# Designing a minibinder for a basic, partly hydrophobic surface

How can one small protein satisfy both positive charges and exposed hydrophobic side chains? This site on a DUF5615 domain-containing protein from Nostocales sets arginines and lysines, which need water or polar partners, beside phenylalanines and valines, which favor burial.

Target sequence: MARLLADEQFPRHAVELLRTFGHDVLTIQEAGKAGISDDMVLDFATLENRAVLTINRRDFFKLHKIKPDHAGIIACKDDLVWNRLATNINTVIFPESTLTGKVFRVNRFSSTTA

Starting binder, 81 residues: NDDDESPEFEEIEVLYSQYLPQMINAKSTKEVRKLFKEILKKIDAGYKKAGKEDKEEYELLAMELNYVFAAIYEKTKKAEQ

The binder meets the target through its N-terminal loop, helix 1 and helix 3. Each mutant is made from, and compared with, the working design, meaning the best one so far. Mutations always refer to the binder. All structures and binding effects here come from calculation, not experiment.

## E10W/E13D/L60M/A71N

Q: What does E10W/E13D/L60M/A71N do to the starting design?

A: It is predicted to weaken binding greatly. In helix 1, binder E13 originally forms salt bridges with target R57 and R105, which a shorter aspartate may struggle to reach. Binder L60 and A71 also sit at the interface, and the mutant has no reliable modelled placement, so blame cannot be assigned.

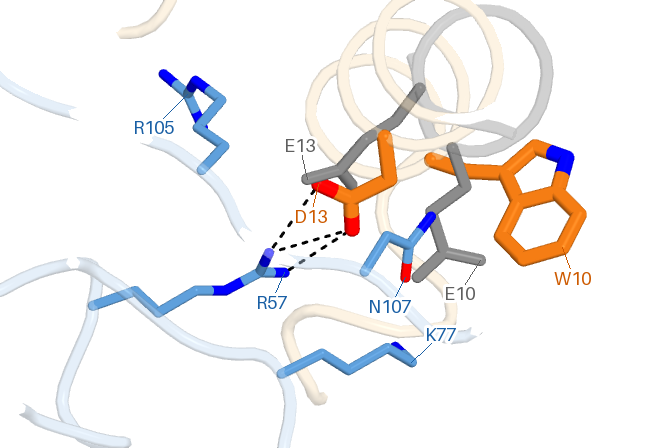
E13D and E10W with target R57, K77, R105 and N107; old side chains are gray, new ones orange and target residues blue. Only one of the repeated predictions is pictured each time, with dashes for its possible hydrogen bonds; the text counts only contacts that most of the models share.

## D4G/V14D/S17A

Q: How does D4G/V14D/S17A fare?

A: Predicted binding is reduced. The binder's loop loses a glancing contact with target R58, while position 17 in helix 1 shifts from target N107 to F109. Binder E13 and E64 gain polar interactions, so the contacts offer no clear explanation.

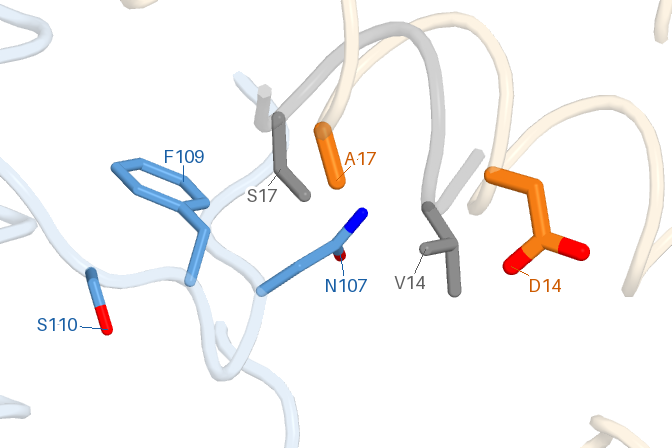
S17A and V14D with target N107, F109 and S110.

## D4N/Y67E/I72M

Q: What follows from D4N/Y67E/I72M?

A: The calculation strongly disfavors it and finds no dependable arrangement. In helix 3, binder Y67 normally lies against target K102 and F104 and hydrogen-bonds to the target backbone at V103, while binder I72 meets target P95. Trading an aromatic ring for a charge plausibly spoils this packing.

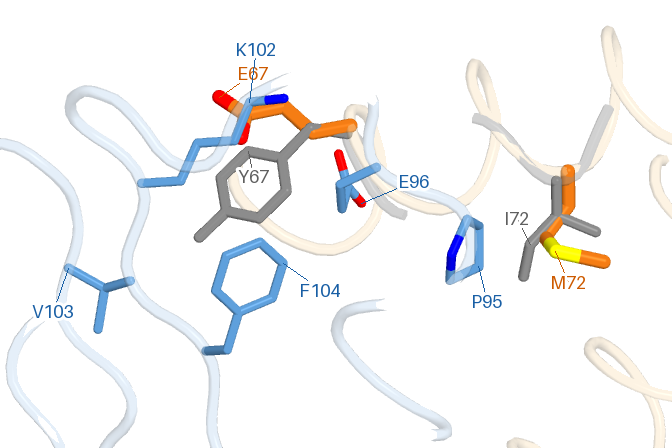
Y67E and I72M, laid onto the earlier pose, with target P95, K102, V103 and F104.

## E10Q/V14M/I24Q/E64D

Q: Does E10Q/V14M/I24Q/E64D help or hurt?

A: It is predicted to be very harmful, leaving the binder's position uncertain. Binder E64, in helix 3, rests on target F104 and R105 and hydrogen-bonds to the latter's backbone. Aspartate keeps the charge but may fall short. I24Q also makes the contact with target T91 more polar, another possible cost.

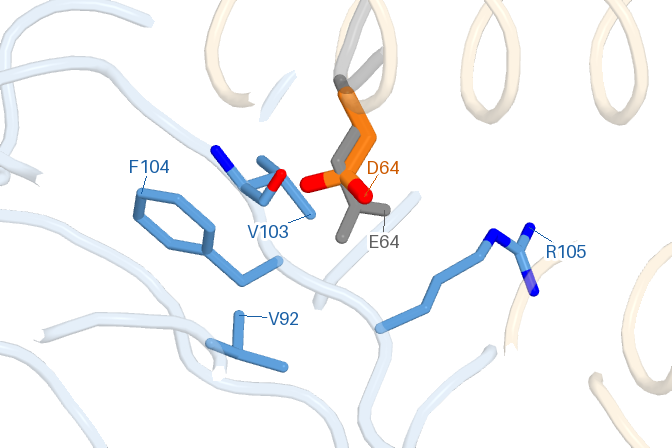
E64D, laid onto the earlier pose, with target V92, V103, F104 and R105.

## N1K/P21T/N25K/A71H

Q: What is the effect of N1K/P21T/N25K/A71H?

A: Predicted binding falls sharply, and no trustworthy complex emerges. Of these binder residues, only A71 makes substantial contact, fitting against target P95 and E96. Histidine may be too bulky there, as asparagine may be in the earlier A71N, though neither is tested alone.

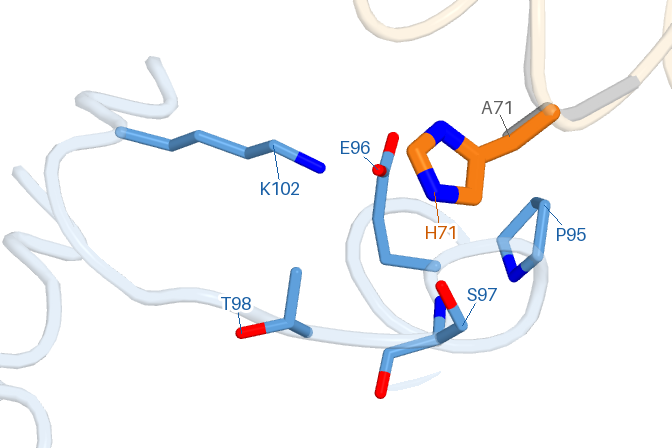
A71H, laid onto the earlier pose, with target P95, E96 and K102.

## D2P/E57Q/K75R/K78A

Q: How does the calculation judge D2P/E57Q/K75R/K78A?

A: It is favored, and becomes the working design. In helix 3, binder Q57 replaces a salt bridge to target R105 with a hydrogen bond and also leans on target F61. A neutral amide may suit this aromatic neighbor better than a carboxylate. Binder R75 keeps lysine's contact with target F94, while positions 2 and 78 make no lasting contact. No single mutation can claim the gain.

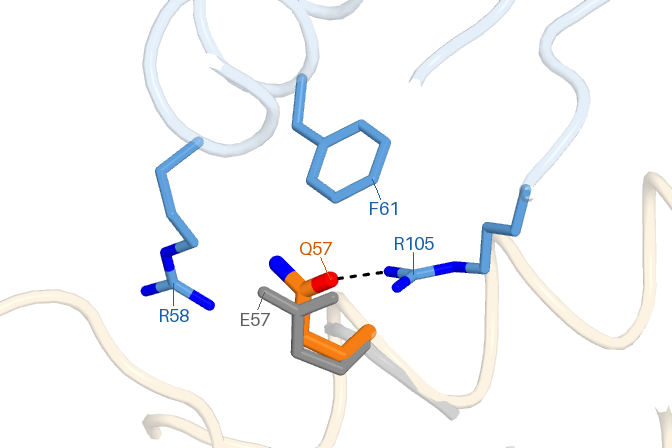
E57Q with target R58, F61 and R105.

## S17L/L60M/E64W

Q: What happens with S17L/L60M/E64W?

A: It is predicted to impair binding severely, with no reliable fit. Binder S17 and L60 ordinarily touch target F109 and F61, respectively. Tryptophan at binder position 64 is a reasonable suspect, since it adds bulk and removes the carboxylate near the backbone of target R105.

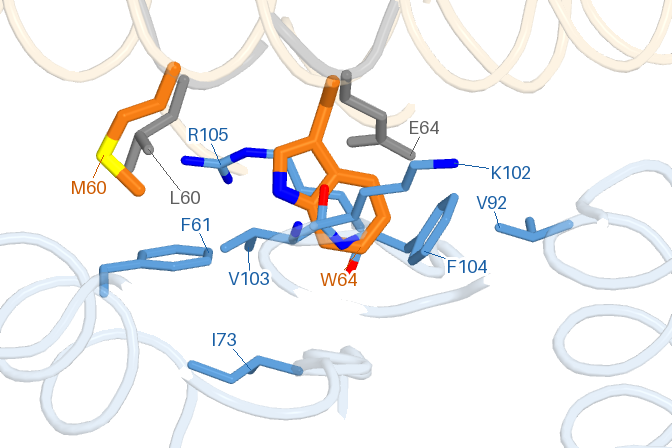
E64W and L60M, laid onto the earlier pose, with target F61, V103, F104 and R105.

## S17E/N25D/Y67N/V68M

Q: Where does S17E/N25D/Y67N/V68M lead?

A: Predicted binding is greatly reduced, and the complex becomes uncertain. Binder Y67 and V68 together cover target F104 in the working design. A small amide and a flexible methionine probably cover that ring less well, although the added acids could also matter.

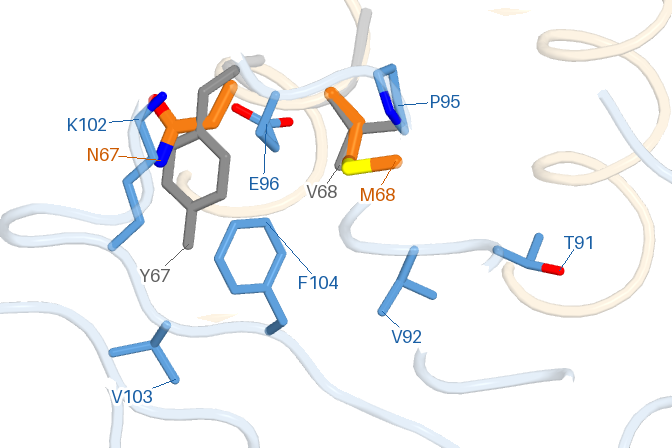
Y67N and V68M with target K102, V103 and F104.

## E5M/N25S/L60W/M63T

Q: How does E5M/N25S/L60W/M63T compare?

A: It is heavily disfavored by the calculation, which cannot place it reliably. Methionine cannot keep the salt bridges from binder E5 to target R57 and R105. Tryptophan may also crowd the spot where binder L60 meets target F61.

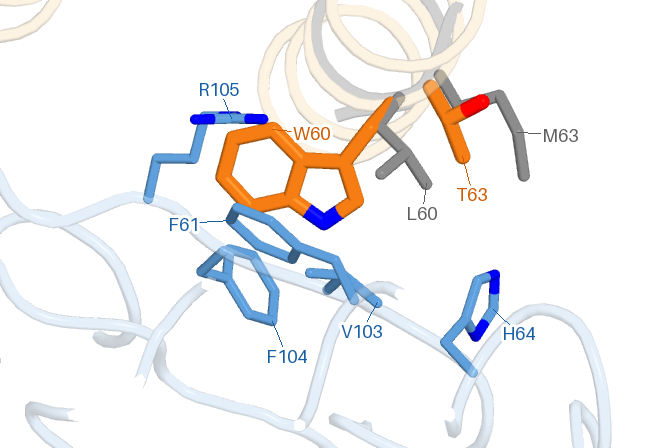
L60W and M63T, laid onto the earlier pose, with target F61, H64 and V103.

## E13D/Y67L

Q: What does the pair E13D/Y67L do?

A: It is predicted to weaken binding greatly, and yields no convincing complex. The acid facing target R57 and R105 is shortened, and the ring against target K102, V103 and F104 is removed. Leucine is hydrophobic but lacks tyrosine's flat shape and hydrogen-bonding hydroxyl. Either loss could be responsible.

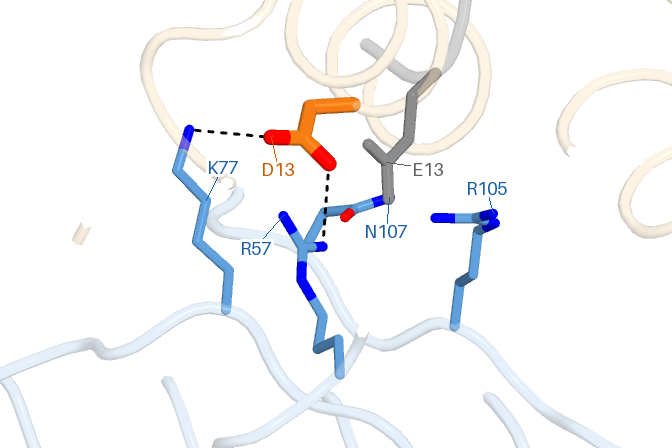
E13D with target R57, K77, R105 and N107.

## E10D/V14D/I24L/L40K

Q: Is E10D/V14D/I24L/L40K a gain or a loss?

A: The predicted loss of binding is large. Binder position 10, in helix 1, loses its salt bridge to target K77, and binder L24 only grazes target T91 and P95. Binder E5 and F9 also let go of target R105. Reach and branching may matter even when charge or hydrophobicity is preserved. Binder D14 and K40 make no lasting target contact.

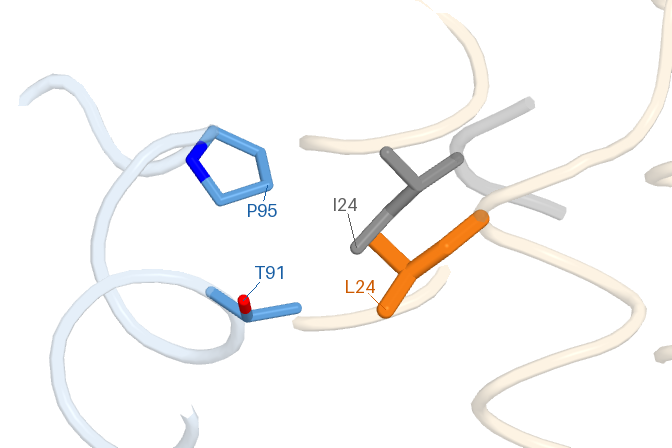
I24L with target T91 and P95.

## E10D/L20Q/I24L/D44N

Q: What comes of E10D/L20Q/I24L/D44N?

A: It is predicted to be very harmful, and its placement is unresolved. Binder L20, in helix 1, normally touches target V92. This mutant shares E10D/I24L with the previous one, which casts suspicion on disturbed contacts with target K77 and T91 without proving the point.

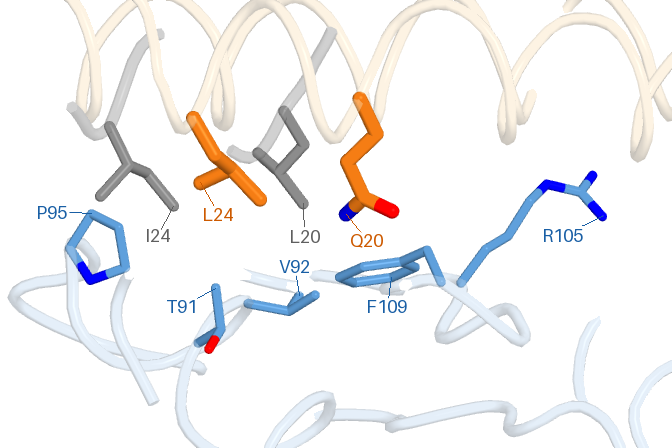
L20Q and I24L with target T91, V92 and P95.

## D3E

Q: What does D3E do alone?

A: Predicted binding is reduced. In the loop, binder D3 lies against target R58 and makes a backbone hydrogen bond with it. Glutamate exchanges these contacts for a salt bridge to the same arginine. An exposed ion pair may not repay the loss of a closer fit.

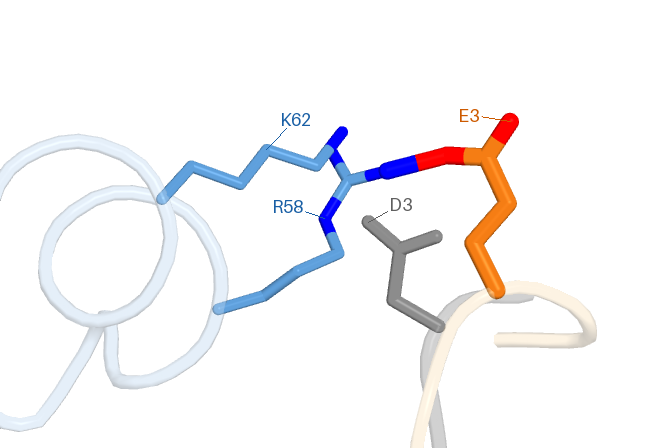
D3E with target R58 and K62.

## R75E

Q: How does the charge reversal R75E fare?

A: It is predicted to impair binding severely, leaving no credible arrangement. Both lysine and arginine at this helix 3 position rest against target F94. A long, positive side chain suits an aromatic face, whereas glutamate probably suits it poorly and may be repelled by target E96.

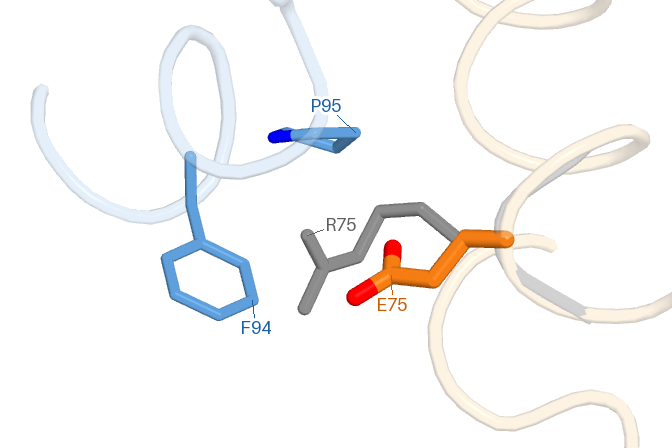
R75E, laid onto the earlier pose, with target F94 and P95.

## D3E/E10H/I12V

Q: What results from D3E/E10H/I12V?

A: The calculation strongly disfavors it and settles on no dependable fit. D3E is already unfavorable alone, and E10H removes the acid paired with target K77, a plausible further cost. Binder I12 has no persistent target contact, so any effect there is probably indirect.

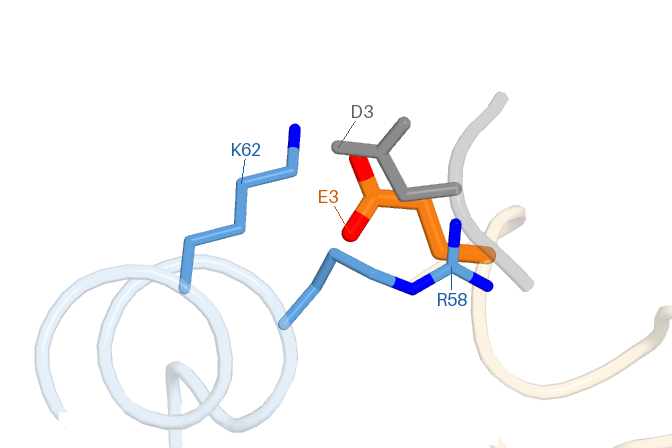
D3E with target R58 and K62.

## Q57L

Q: Does Q57L help or hurt?

A: It is predicted to weaken binding. Leucine loses glutamine's hydrogen bond to target R105 and only brushes that residue and target F61. The salt bridge from binder E10 to target K77 also disappears. Removing the original charge at position 57 thus seems insufficient without a polar group.

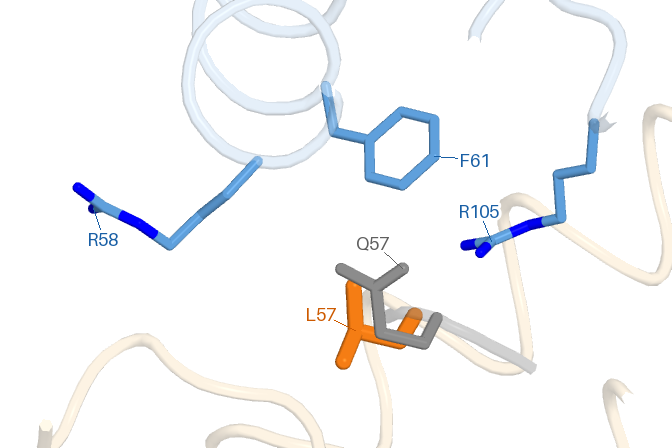
Q57L with target R58, F61 and R105.

## D3E/L20Q

Q: What is the verdict on D3E/L20Q?

A: Predicted binding is improved, and both mutations enter the working design. Binder E3 again pairs with target R58, while binder Q20 keeps leucine's contact with target V92. Because D3E alone is disfavored, L20Q appears helpful in this combination, although the contacts do not reveal why.

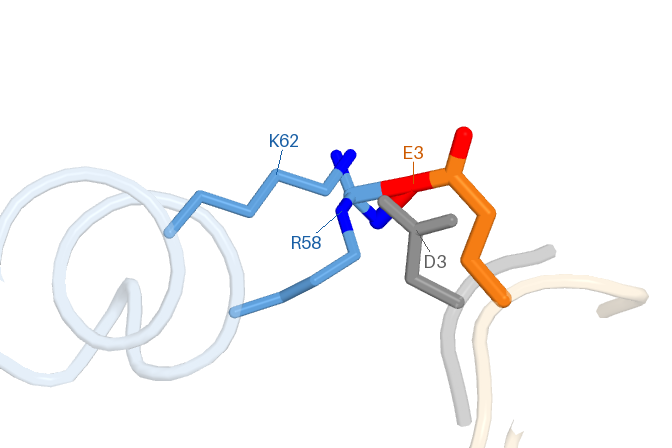
D3E with target R58 and K62.

## P21L

Q: What changes with P21L?

A: It is predicted to strengthen binding and is carried forward. Position 21 in helix 1 still touches target S111, and binder E3 gains a salt bridge to target K62. Leucine may help by offering more nonpolar surface and by suiting a helix better than proline does.

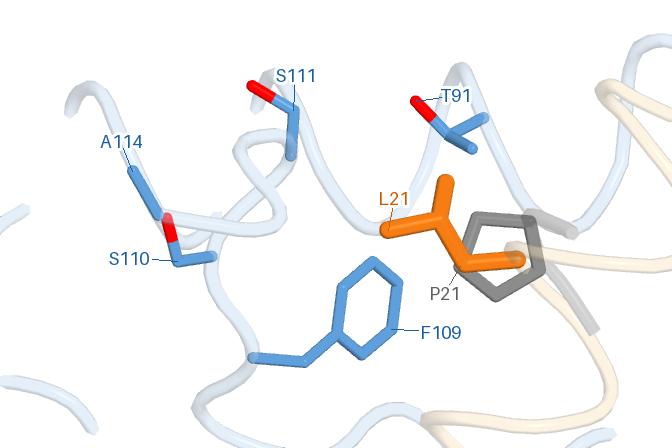
P21L with target T91, F109, S110 and S111.

## E3D/E5W/E56D

Q: How does E3D/E5W/E56D turn out?

A: It is predicted to improve binding and becomes the working design. Binder W5 gives up a salt bridge to target R57 and instead lies against target R57 and F61. The restored binder D3 leaves target R58 and K62 to pair with target R57, while binder D56 keeps the salt bridge to target K65. The loop seems to gain aromatic packing while preserving charge pairing, but the mutations are not tested separately.

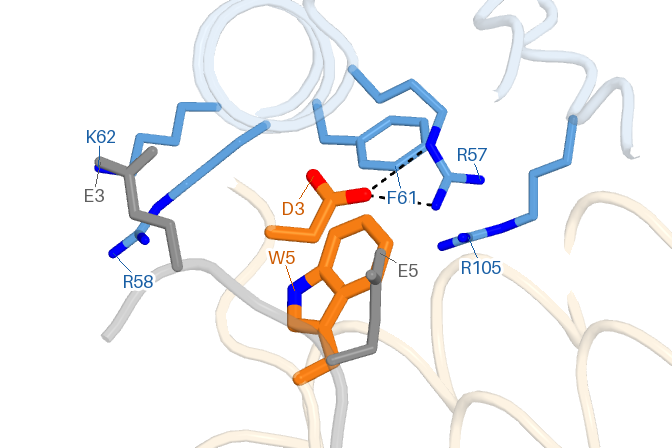
E5W and E3D with target R57, R58, F61, K62 and R105.

## What this target wants

The best design carries D2P/E5W/L20Q/P21L/E56D/E57Q/K75R/K78A. Its predicted binding is far better than the starting design's, and its interface is modelled with confidence.

Final sequence: NPDDWSPEFEEIEVLYSQYQLQMINAKSTKEVRKLFKEILKKIDAGYKKAGKEDKDQYELLAMELNYVFAAIYERTKAAEQ

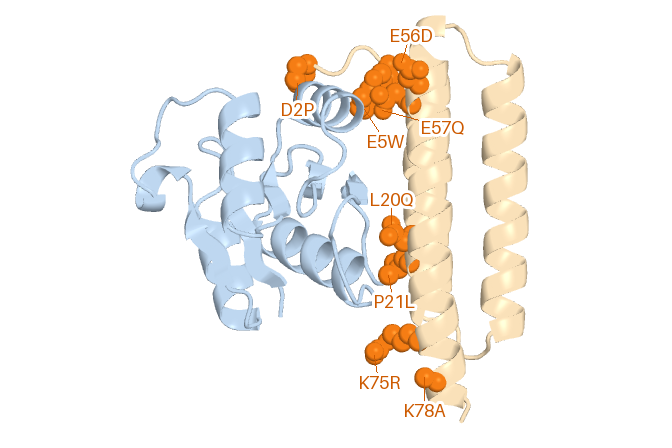
The final complex, with the target pale blue, the binder pale orange and side chains that differ from the start as orange spheres.

The predictions favor acids that reach the target's basic patch: binder E13 for target R57 and R105, and binder E64 for both the backbone and side chain of target R105. Binder D3, D4 and D56 add salt bridges around them. At binder position 57, hydrogen-bonding glutamine is preferred to leucine.

They also favor close packing over the target's nonpolar groups. Binder W5 and L60 cover target F61, binder Y67 and V68 cover target F104, and binder L21 meets target F109. Binder I24, the small A71 and I72 gather around target P95, with a long, positive side chain at binder position 75 against target F94.

The clearest thing to avoid is glutamate at binder position 75. Mutants that shorten binder E10, E13 or E64, replace I24, L60 or Y67, or enlarge A71 are also disfavored, though that evidence comes only from combined mutations.